Q: The target is a hemerythrin domain-containing protein from Legionella: MDIYDYLKKDHRKVSDLFKQFADAKTHERKKEIIDFLAQELLVHARSEQDTFYKLLESFNESKEEVLHGRKEHQDIEKQLKEVMNSMDSMADLEKKVQKLKEIVEHHVDEEESEIFDQAKDVLSEEDAYMIKEQMHDRKVQYYQNINI

The starting minibinder is: RRRRASRRRRRRRRRARREQIRELLAKLWKLIQSASSEDRAKYLSYYLILEHYYDDLDNDRDPIEASVAIFERLKKWLRDDLGIDWLDDDDDDQ

The two are predicted to dock like this:
């Protein structure tokens, strides 16, 4: 498994959590799913920024698109705060989560198309494997530190 | 031949470990879905280590060095909370 398959797998997990949120029957279950989704989004974004994006920023070919990707991560974190501030109202929560989903899906679409294409132009297959190993390790570290 | 017998024993151990890990991943995933934020982060770190090991079983690799401490916590948790001993890594090549 390389970085591209690894990232797609993470994006699938996030998509499944948005589906679970939409399908959940109770306010309490929706709040549980949001807590899980927030953890997954934050760890994914930060571990990706520390590894895959940091590597791609070193190449002129991919630097501009990665800067855009980092800005979209900031927009995701900002909207996550809006979601967490709306947890007491089901209607407000659903509205804010729909907006979060749209921001995330836009980011995922750009990453899996443009960022991946630029990355494949500058990274070997071995580079893509090694950076996946680094991102995996970083995710594990972030999960450890969330509990401190 | 000794090399062929050794490779067969490694394949049997790897298959048994693969089955054990698949069952543990299913248990962990179930725990993750309903855990508190603190417990969920712990279970996700264990899930990631097992999933990575499951995906790369044919490589005969130890966990990445940064994950070693969490892997030891995972083994302790398996023993203490689920009553599961990690499969023995004893070398059958001797």
């Amino acid at each position: 498994m390389d970085i591209y398959d690894y990232l797609k797998k993470d994006h699938r997990k996030v998509s499944d959590l948005f589906k679970q949120f939409a399908d959940a029957k109770t306010h309490e279950r929706k709040k549980e799913i949001i807590d899980f989704l927030a953890q997954e989004l934050l760890v994914h974004a930060r571990s990706e920024q520390d590894t895959f994006y940091k590597l791609l920023e070193s190449f002129n070919e991919s630097k501009e698109e990665v800067l855009h990707g980092r800005k979209e991560h900031q927009d995701i974190e900002k909207q996550l705060k809006e979601v967490m501030n709306s947890m007491d109202s089901m209607a407000d929560l659903e509205k804010k989560v729909q907006k979060l989903k749209e921001i995330v899906e836009h980011h995922v679409d750009e990453e899996e198309s443009e960022i991946f294409d630029q990355a494949k132009d500058v990274l070997s297959e071995e580079d893509a494997y090694m950076i996946k190993e680094q991102m995996h390790d970083r995710k594990v570290q972030y999960y450890q530190n969330i509990n401190i | 031949r000794r090399r062929r017998a050794s490779r067969r024993r490694r394949r049997r151990r790897r298959r048994a470990r693969r089955e054990q890990i698949r069952e543990l991943l299913a248990k962990l995933w179930k725990l993750i879905q309903s855990a508190s934020s603190e417990d969920r982060a712990k279970y996700l770190s264990y899930y990631l280590i097992l999933e990575h090991y499951y995906d790369d079983l044919d490589n005969d690799r130890d966990p990445i060095e940064a994950s070693v401490a969490i892997f030891e916590r995972l083994k302790k948790w398996l023993r203490d909370d689920l009553g599961i001993d990690w499969l023995d890594d004893d070398d059958d090549d001797q």

A: All structures and binding effects described here come from computer prediction, not from experiment.

Q: What does Glu51Lys do in the binder's second helix?

A: It ranks worse. Glu51 forms salt bridges with the target's Lys9 and Lys13, whereas the mutant has no reliable docked position. A lysine facing two others probably turns attraction into repulsion.

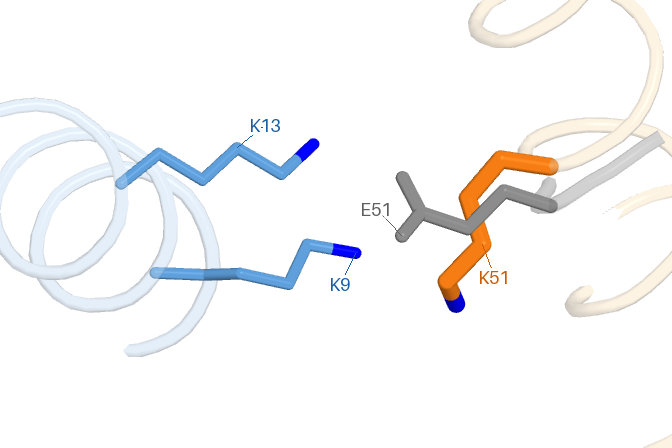
Glu51Lys is overlaid on the earlier pose near target Lys9 and Lys13, with the old side chain gray, the new one orange and target residues blue. These views use one predicted model apiece and draw its polar contacts as dashes; the description keeps to bonds found in a majority of the models.

Q: And Ser36Gly/Leu44Met/Asn59Asp?

A: This mutant outperforms the start in silico and becomes the current lead. Met44, in helix 2, lies against the target's Phe36 and Tyr143, as leucine did, and its flexible chain may fit these rings better. Neither Gly36 nor Asp59 holds a stable contact, and no single replacement can be credited.

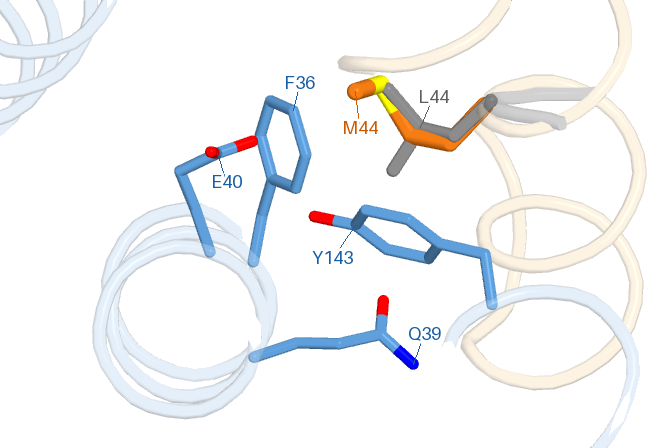
Leu44Met is shown with target Phe36, Gln39, Glu40 and Tyr143.

Q: How does Ala41Leu/Asp55Glu/Asp56Pro fare?

A: Predicted affinity is far lower, and the binder's placement becomes uncertain. In the current lead, Ala41 only grazes the target, while Asp55 and Asp56 pair with target Lys9 and Lys132, respectively. Proline removes a charge and could distort helix 2, though either other replacement may contribute.

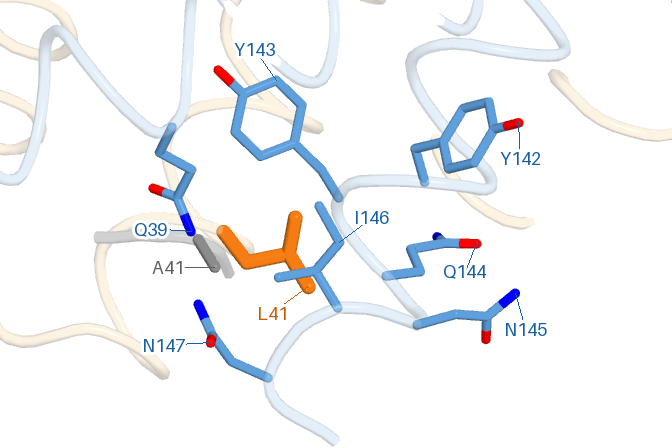
Ala41Leu is overlaid on the earlier pose near target Gln39, Tyr143 and Asn147.

Q: What about Arg40Lys/Glu51Gly/His52Lys?

A: It ranks far worse, with no dependable binding mode. Arg40 normally rests against target Asp35 and Phe36, and His52 hydrogen-bonds to target Glu133. Both change just as glycine removes the side chain serving target Lys9 and Lys13, so the cause cannot be singled out.

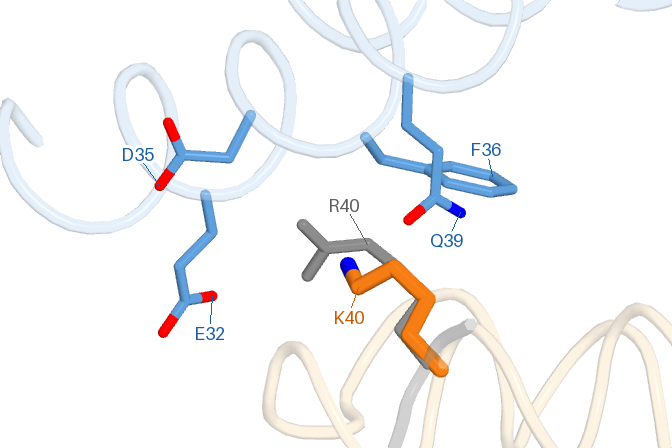
Arg40Lys is shown with target Glu32, Asp35, Phe36 and Gln39.

Q: What happens with Gln33Arg, in helix 1?

A: It is predicted to be harmful. Gln33 touches the target's Phe36 and has a backbone hydrogen bond with its Arg29, but the mutant cannot be placed reliably. A positive charge may be unwelcome so near that target arginine.

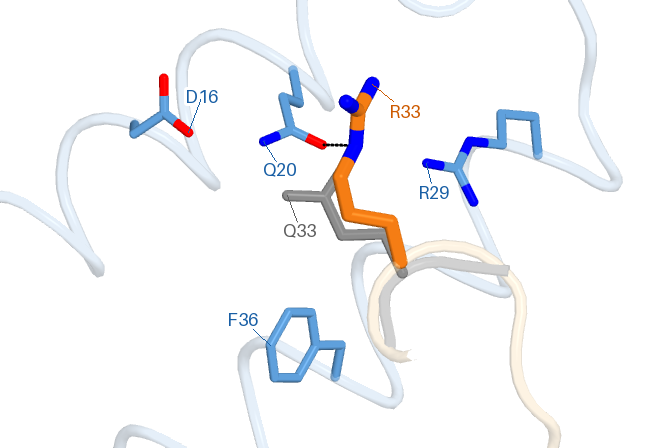
Gln33Arg is shown with target Asp16, Gln20, Arg29 and Phe36.

Q: And Gln33Ile?

A: Predicted affinity is higher, making this the current lead. Isoleucine gives up the hydrogen bond but nestles against the target's Leu17, Ile33 and Phe36. This hydrophobic patch seems to suit a nonpolar side chain better than glutamine or arginine. Binder Trp29 also gains contact with target Leu17, and binder Arg40 a salt bridge with target Asp35.

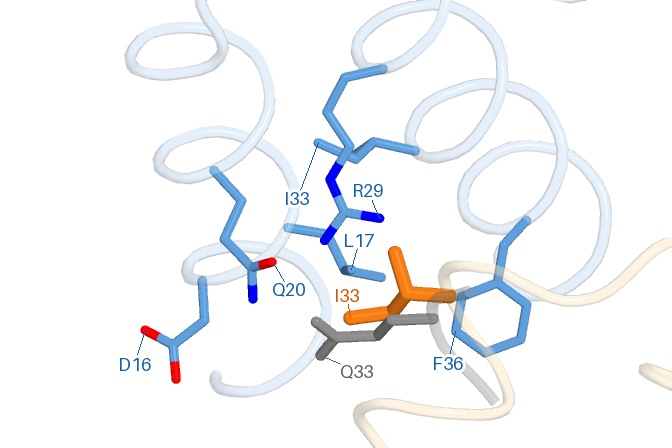
Gln33Ile is shown with target Leu17, Arg29, Ile33 and Phe36.

Q: What comes of Tyr47Phe/Leu48Phe/Glu51Gln?

A: The mutant underperforms badly in silico and has no trustworthy pose. In the current lead, Tyr47 leans on target Lys13, and Leu48 fits against target Lys139, Val140 and Tyr143. Losing a hydroxyl, enlarging the leucine or neutralizing Glu51 could each matter, and this mutant cannot separate them.

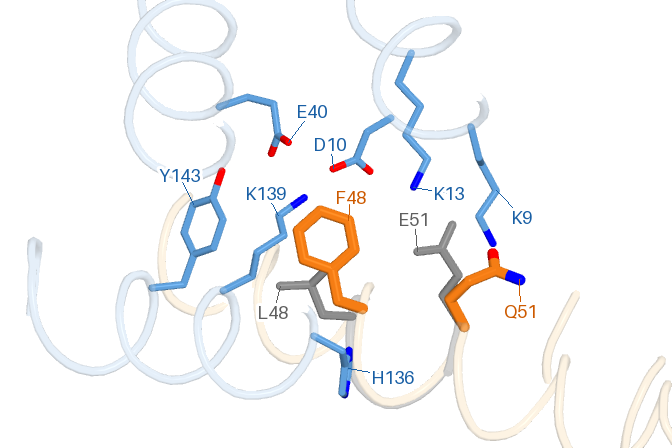
Leu48Phe and Glu51Gln are overlaid on the earlier pose near target Lys9, Lys13, Lys139 and Tyr143.

Q: And Trp29Phe/Tyr47Arg/Glu51Tyr?

A: It ranks much worse, and its docking is uncertain. All three original side chains meet target Lys13, with Trp29 also covering target Leu17 and Phe36. Shrinking that ring, adding a positive charge and removing a negative one plausibly spoil the lysine's surroundings together.

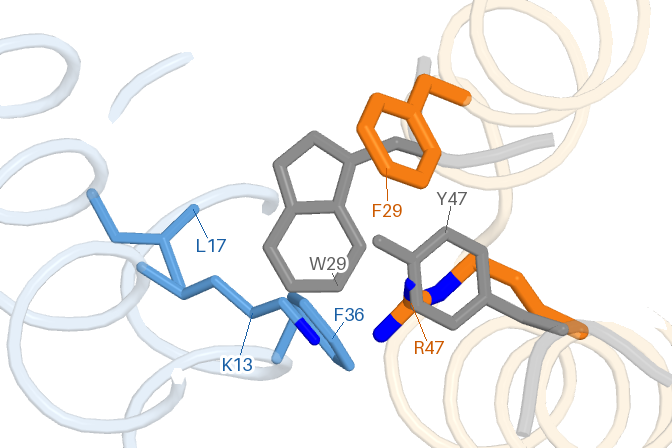
Trp29Phe and Tyr47Arg are overlaid on the earlier pose near target Lys13, Leu17 and Phe36.

Q: What does Glu51Asp do?

A: It is predicted to be very harmful, leaving no reliable pose. Aspartate keeps the charge but is one carbon shorter, so it may fail to reach target Lys9 and Lys13. Charge alone is evidently not enough.

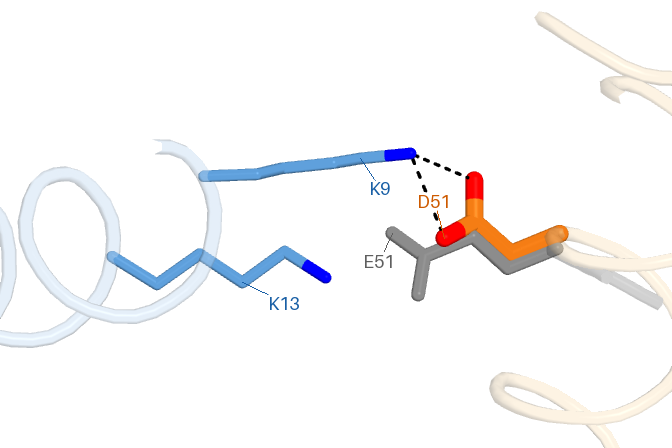
Glu51Asp is shown with target Lys9 and Lys13.

Q: How about Met44Leu/Ser45Glu/Arg61Met?

A: Predicted affinity is lower. Leu44 keeps target Tyr143 but loses Phe36, although leucine reached both in the starting design. Glu45 makes no lasting contact, and Met61, in a loop, gives up arginine's contacts with target Glu126 and Tyr129. Binder Leu48 also slips off target Lys139 and Val140, so the damage may be shared.

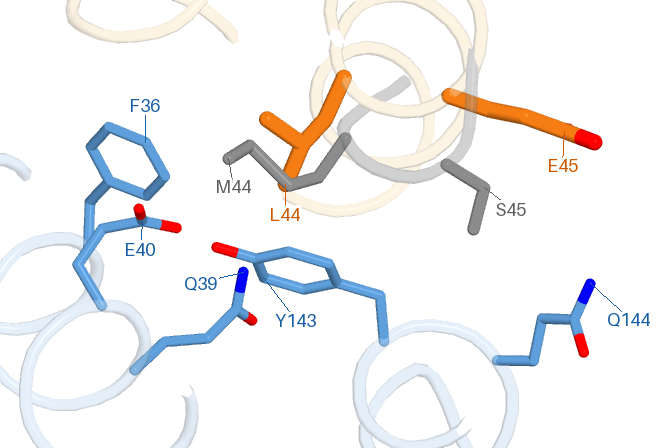
Met44Leu and Ser45Glu are shown with target Phe36, Tyr143 and Gln144.

Q: And Arg4Leu?

A: It is predicted to be harmless, with no advantage, so the current lead stays. Neither side chain engages the target from this early part of helix 1. A salt bridge from binder Asp56 to target Lys132 reappears without shifting the ranking.

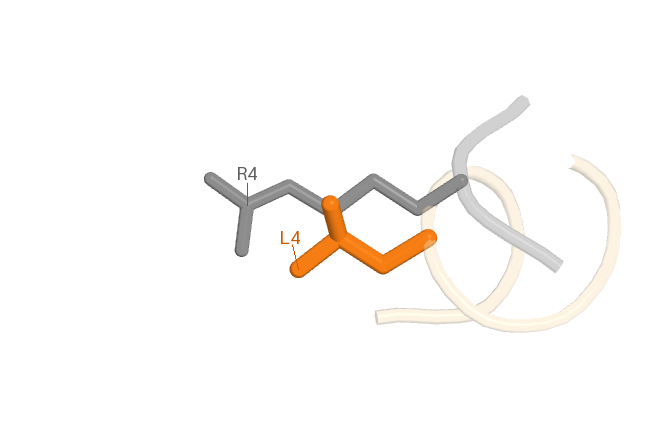
Arg4Leu is shown with the old binder overlaid on the new pose and no target residue near enough to draw.

Q: What follows from Glu23Gln/Lys30Glu/Ser45Thr?

A: It ranks better and takes over as the current lead. Lys30 had no stable partner, whereas Glu30 forms a salt bridge with target Arg29. That charge match is a plausible reason, though it is not tested alone. Position 23 stays clear of the target, and Thr45, like serine, only brushes target Gln144.

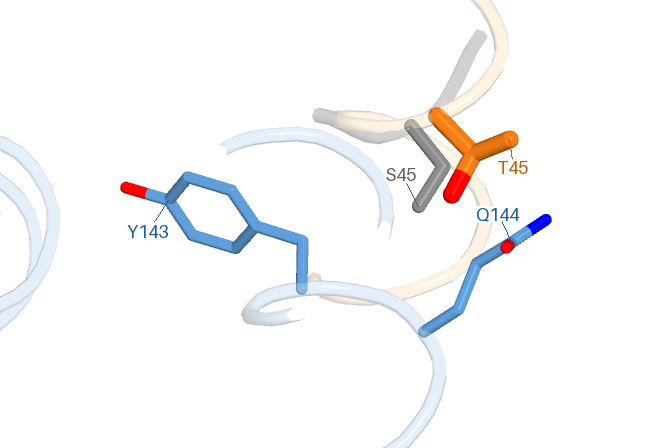
Ser45Thr is shown with target Tyr143 and Gln144.

Q: What about Leu48Phe alone?

A: Predicted affinity drops sharply. Phenylalanine still meets target Lys139 and Tyr143 but loses Val140, suggesting that its broad, rigid ring fits poorly where leucine sits. This replacement may also explain the poor showing of Tyr47Phe/Leu48Phe/Glu51Gln.

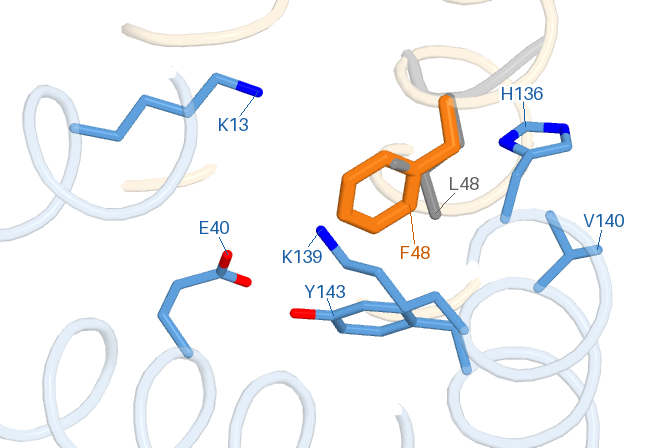
Leu48Phe is shown with target His136, Lys139, Val140 and Tyr143.

Q: And Ile32Ala/Tyr46Asp/Glu65Pro?

A: The combination is predicted to be helpful and becomes the current lead. Ala32, in helix 1, still touches target Phe36, while positions 46 and 65 have no settled contact before or after. Binder Trp29 now reaches target Glu40, and binder Asp59 hydrogen-bonds to the backbone of target Met1. The smaller alanine may let the helices settle differently, but the contacts do not reveal which replacement matters.

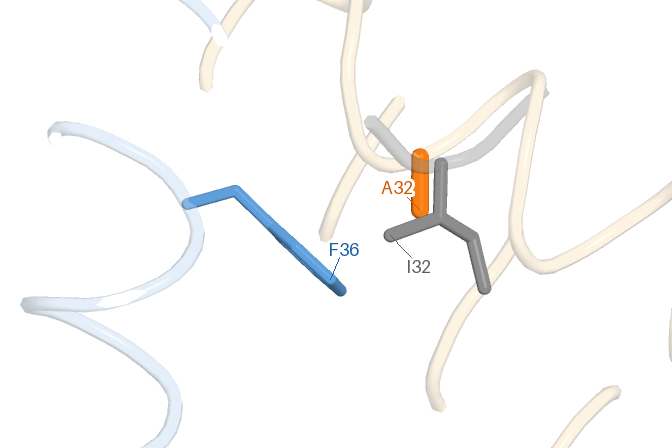
Ile32Ala is shown with target Phe36.

Q: What does Glu51Gln do alone?

A: It ranks about the same, and the current lead keeps glutamate. A hydrogen bond to target Lys13 replaces the salt bridges, and binder Leu48 gains contact with target His136. Since glutamine is tolerated here while aspartate and lysine were not in earlier backgrounds, the position seems to need glutamate's length and a hydrogen-bond acceptor more than a negative charge.

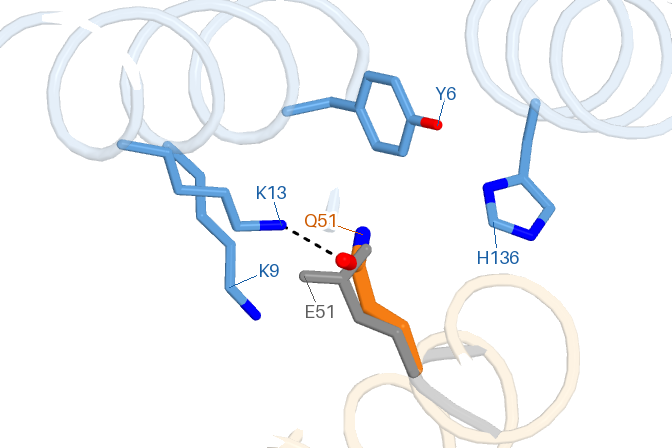
Glu51Gln is shown with target Tyr6, Lys9, Lys13 and His136.

Q: Which design is best overall?

A: The one carrying Glu23Gln/Lys30Glu/Ile32Ala/Gln33Ile/Ser36Gly/Leu44Met/Ser45Thr/Tyr46Asp/Asn59Asp/Glu65Pro. It ranks far better than the start and has a confidently predicted interface.

Its sequence is: RRRRASRRRRRRRRRARREQIRQLLAKLWELAISAGSEDRAKYMTDYLILEHYYDDLDDDRDPIPASVAIFERLKKWLRDDLGIDWLDDDDDDQ

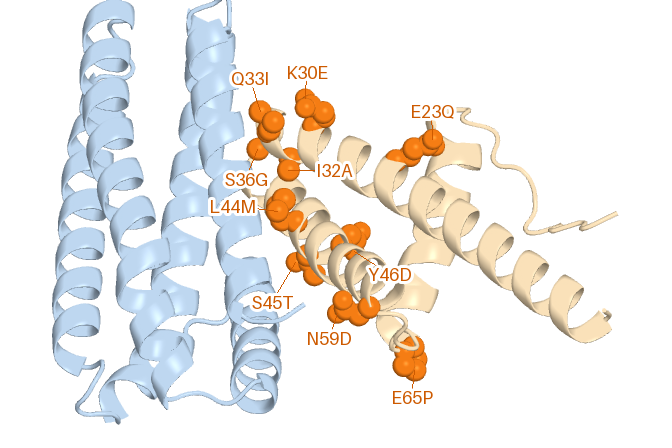
The final complex shows the target in pale blue, the binder in pale orange and side chains that differ from the start as orange spheres.

Q: What does this target want from a binder?

A: The predictions favor nonpolar cover for the target's Leu17, Ile33, Phe36, Val140 and Tyr143. Binder Ile33 and Leu48 have the clearest support, joined by Trp29, Ala32 and Met44, which are only varied in combinations.

Around this core, the predictions favor polar partners. Binder position 51 takes glutamate or glutamine to reach target Lys13. The best design also pairs binder Glu30 with target Arg29, Arg40 with target Asp35, His52 with target Glu133 and Asp55 with target Lys9, although none of these is tested alone.

On the binder, the predictions argue against arginine at 33, phenylalanine at 48, lysine or the shorter aspartate at 51 and, less certainly, proline at 56.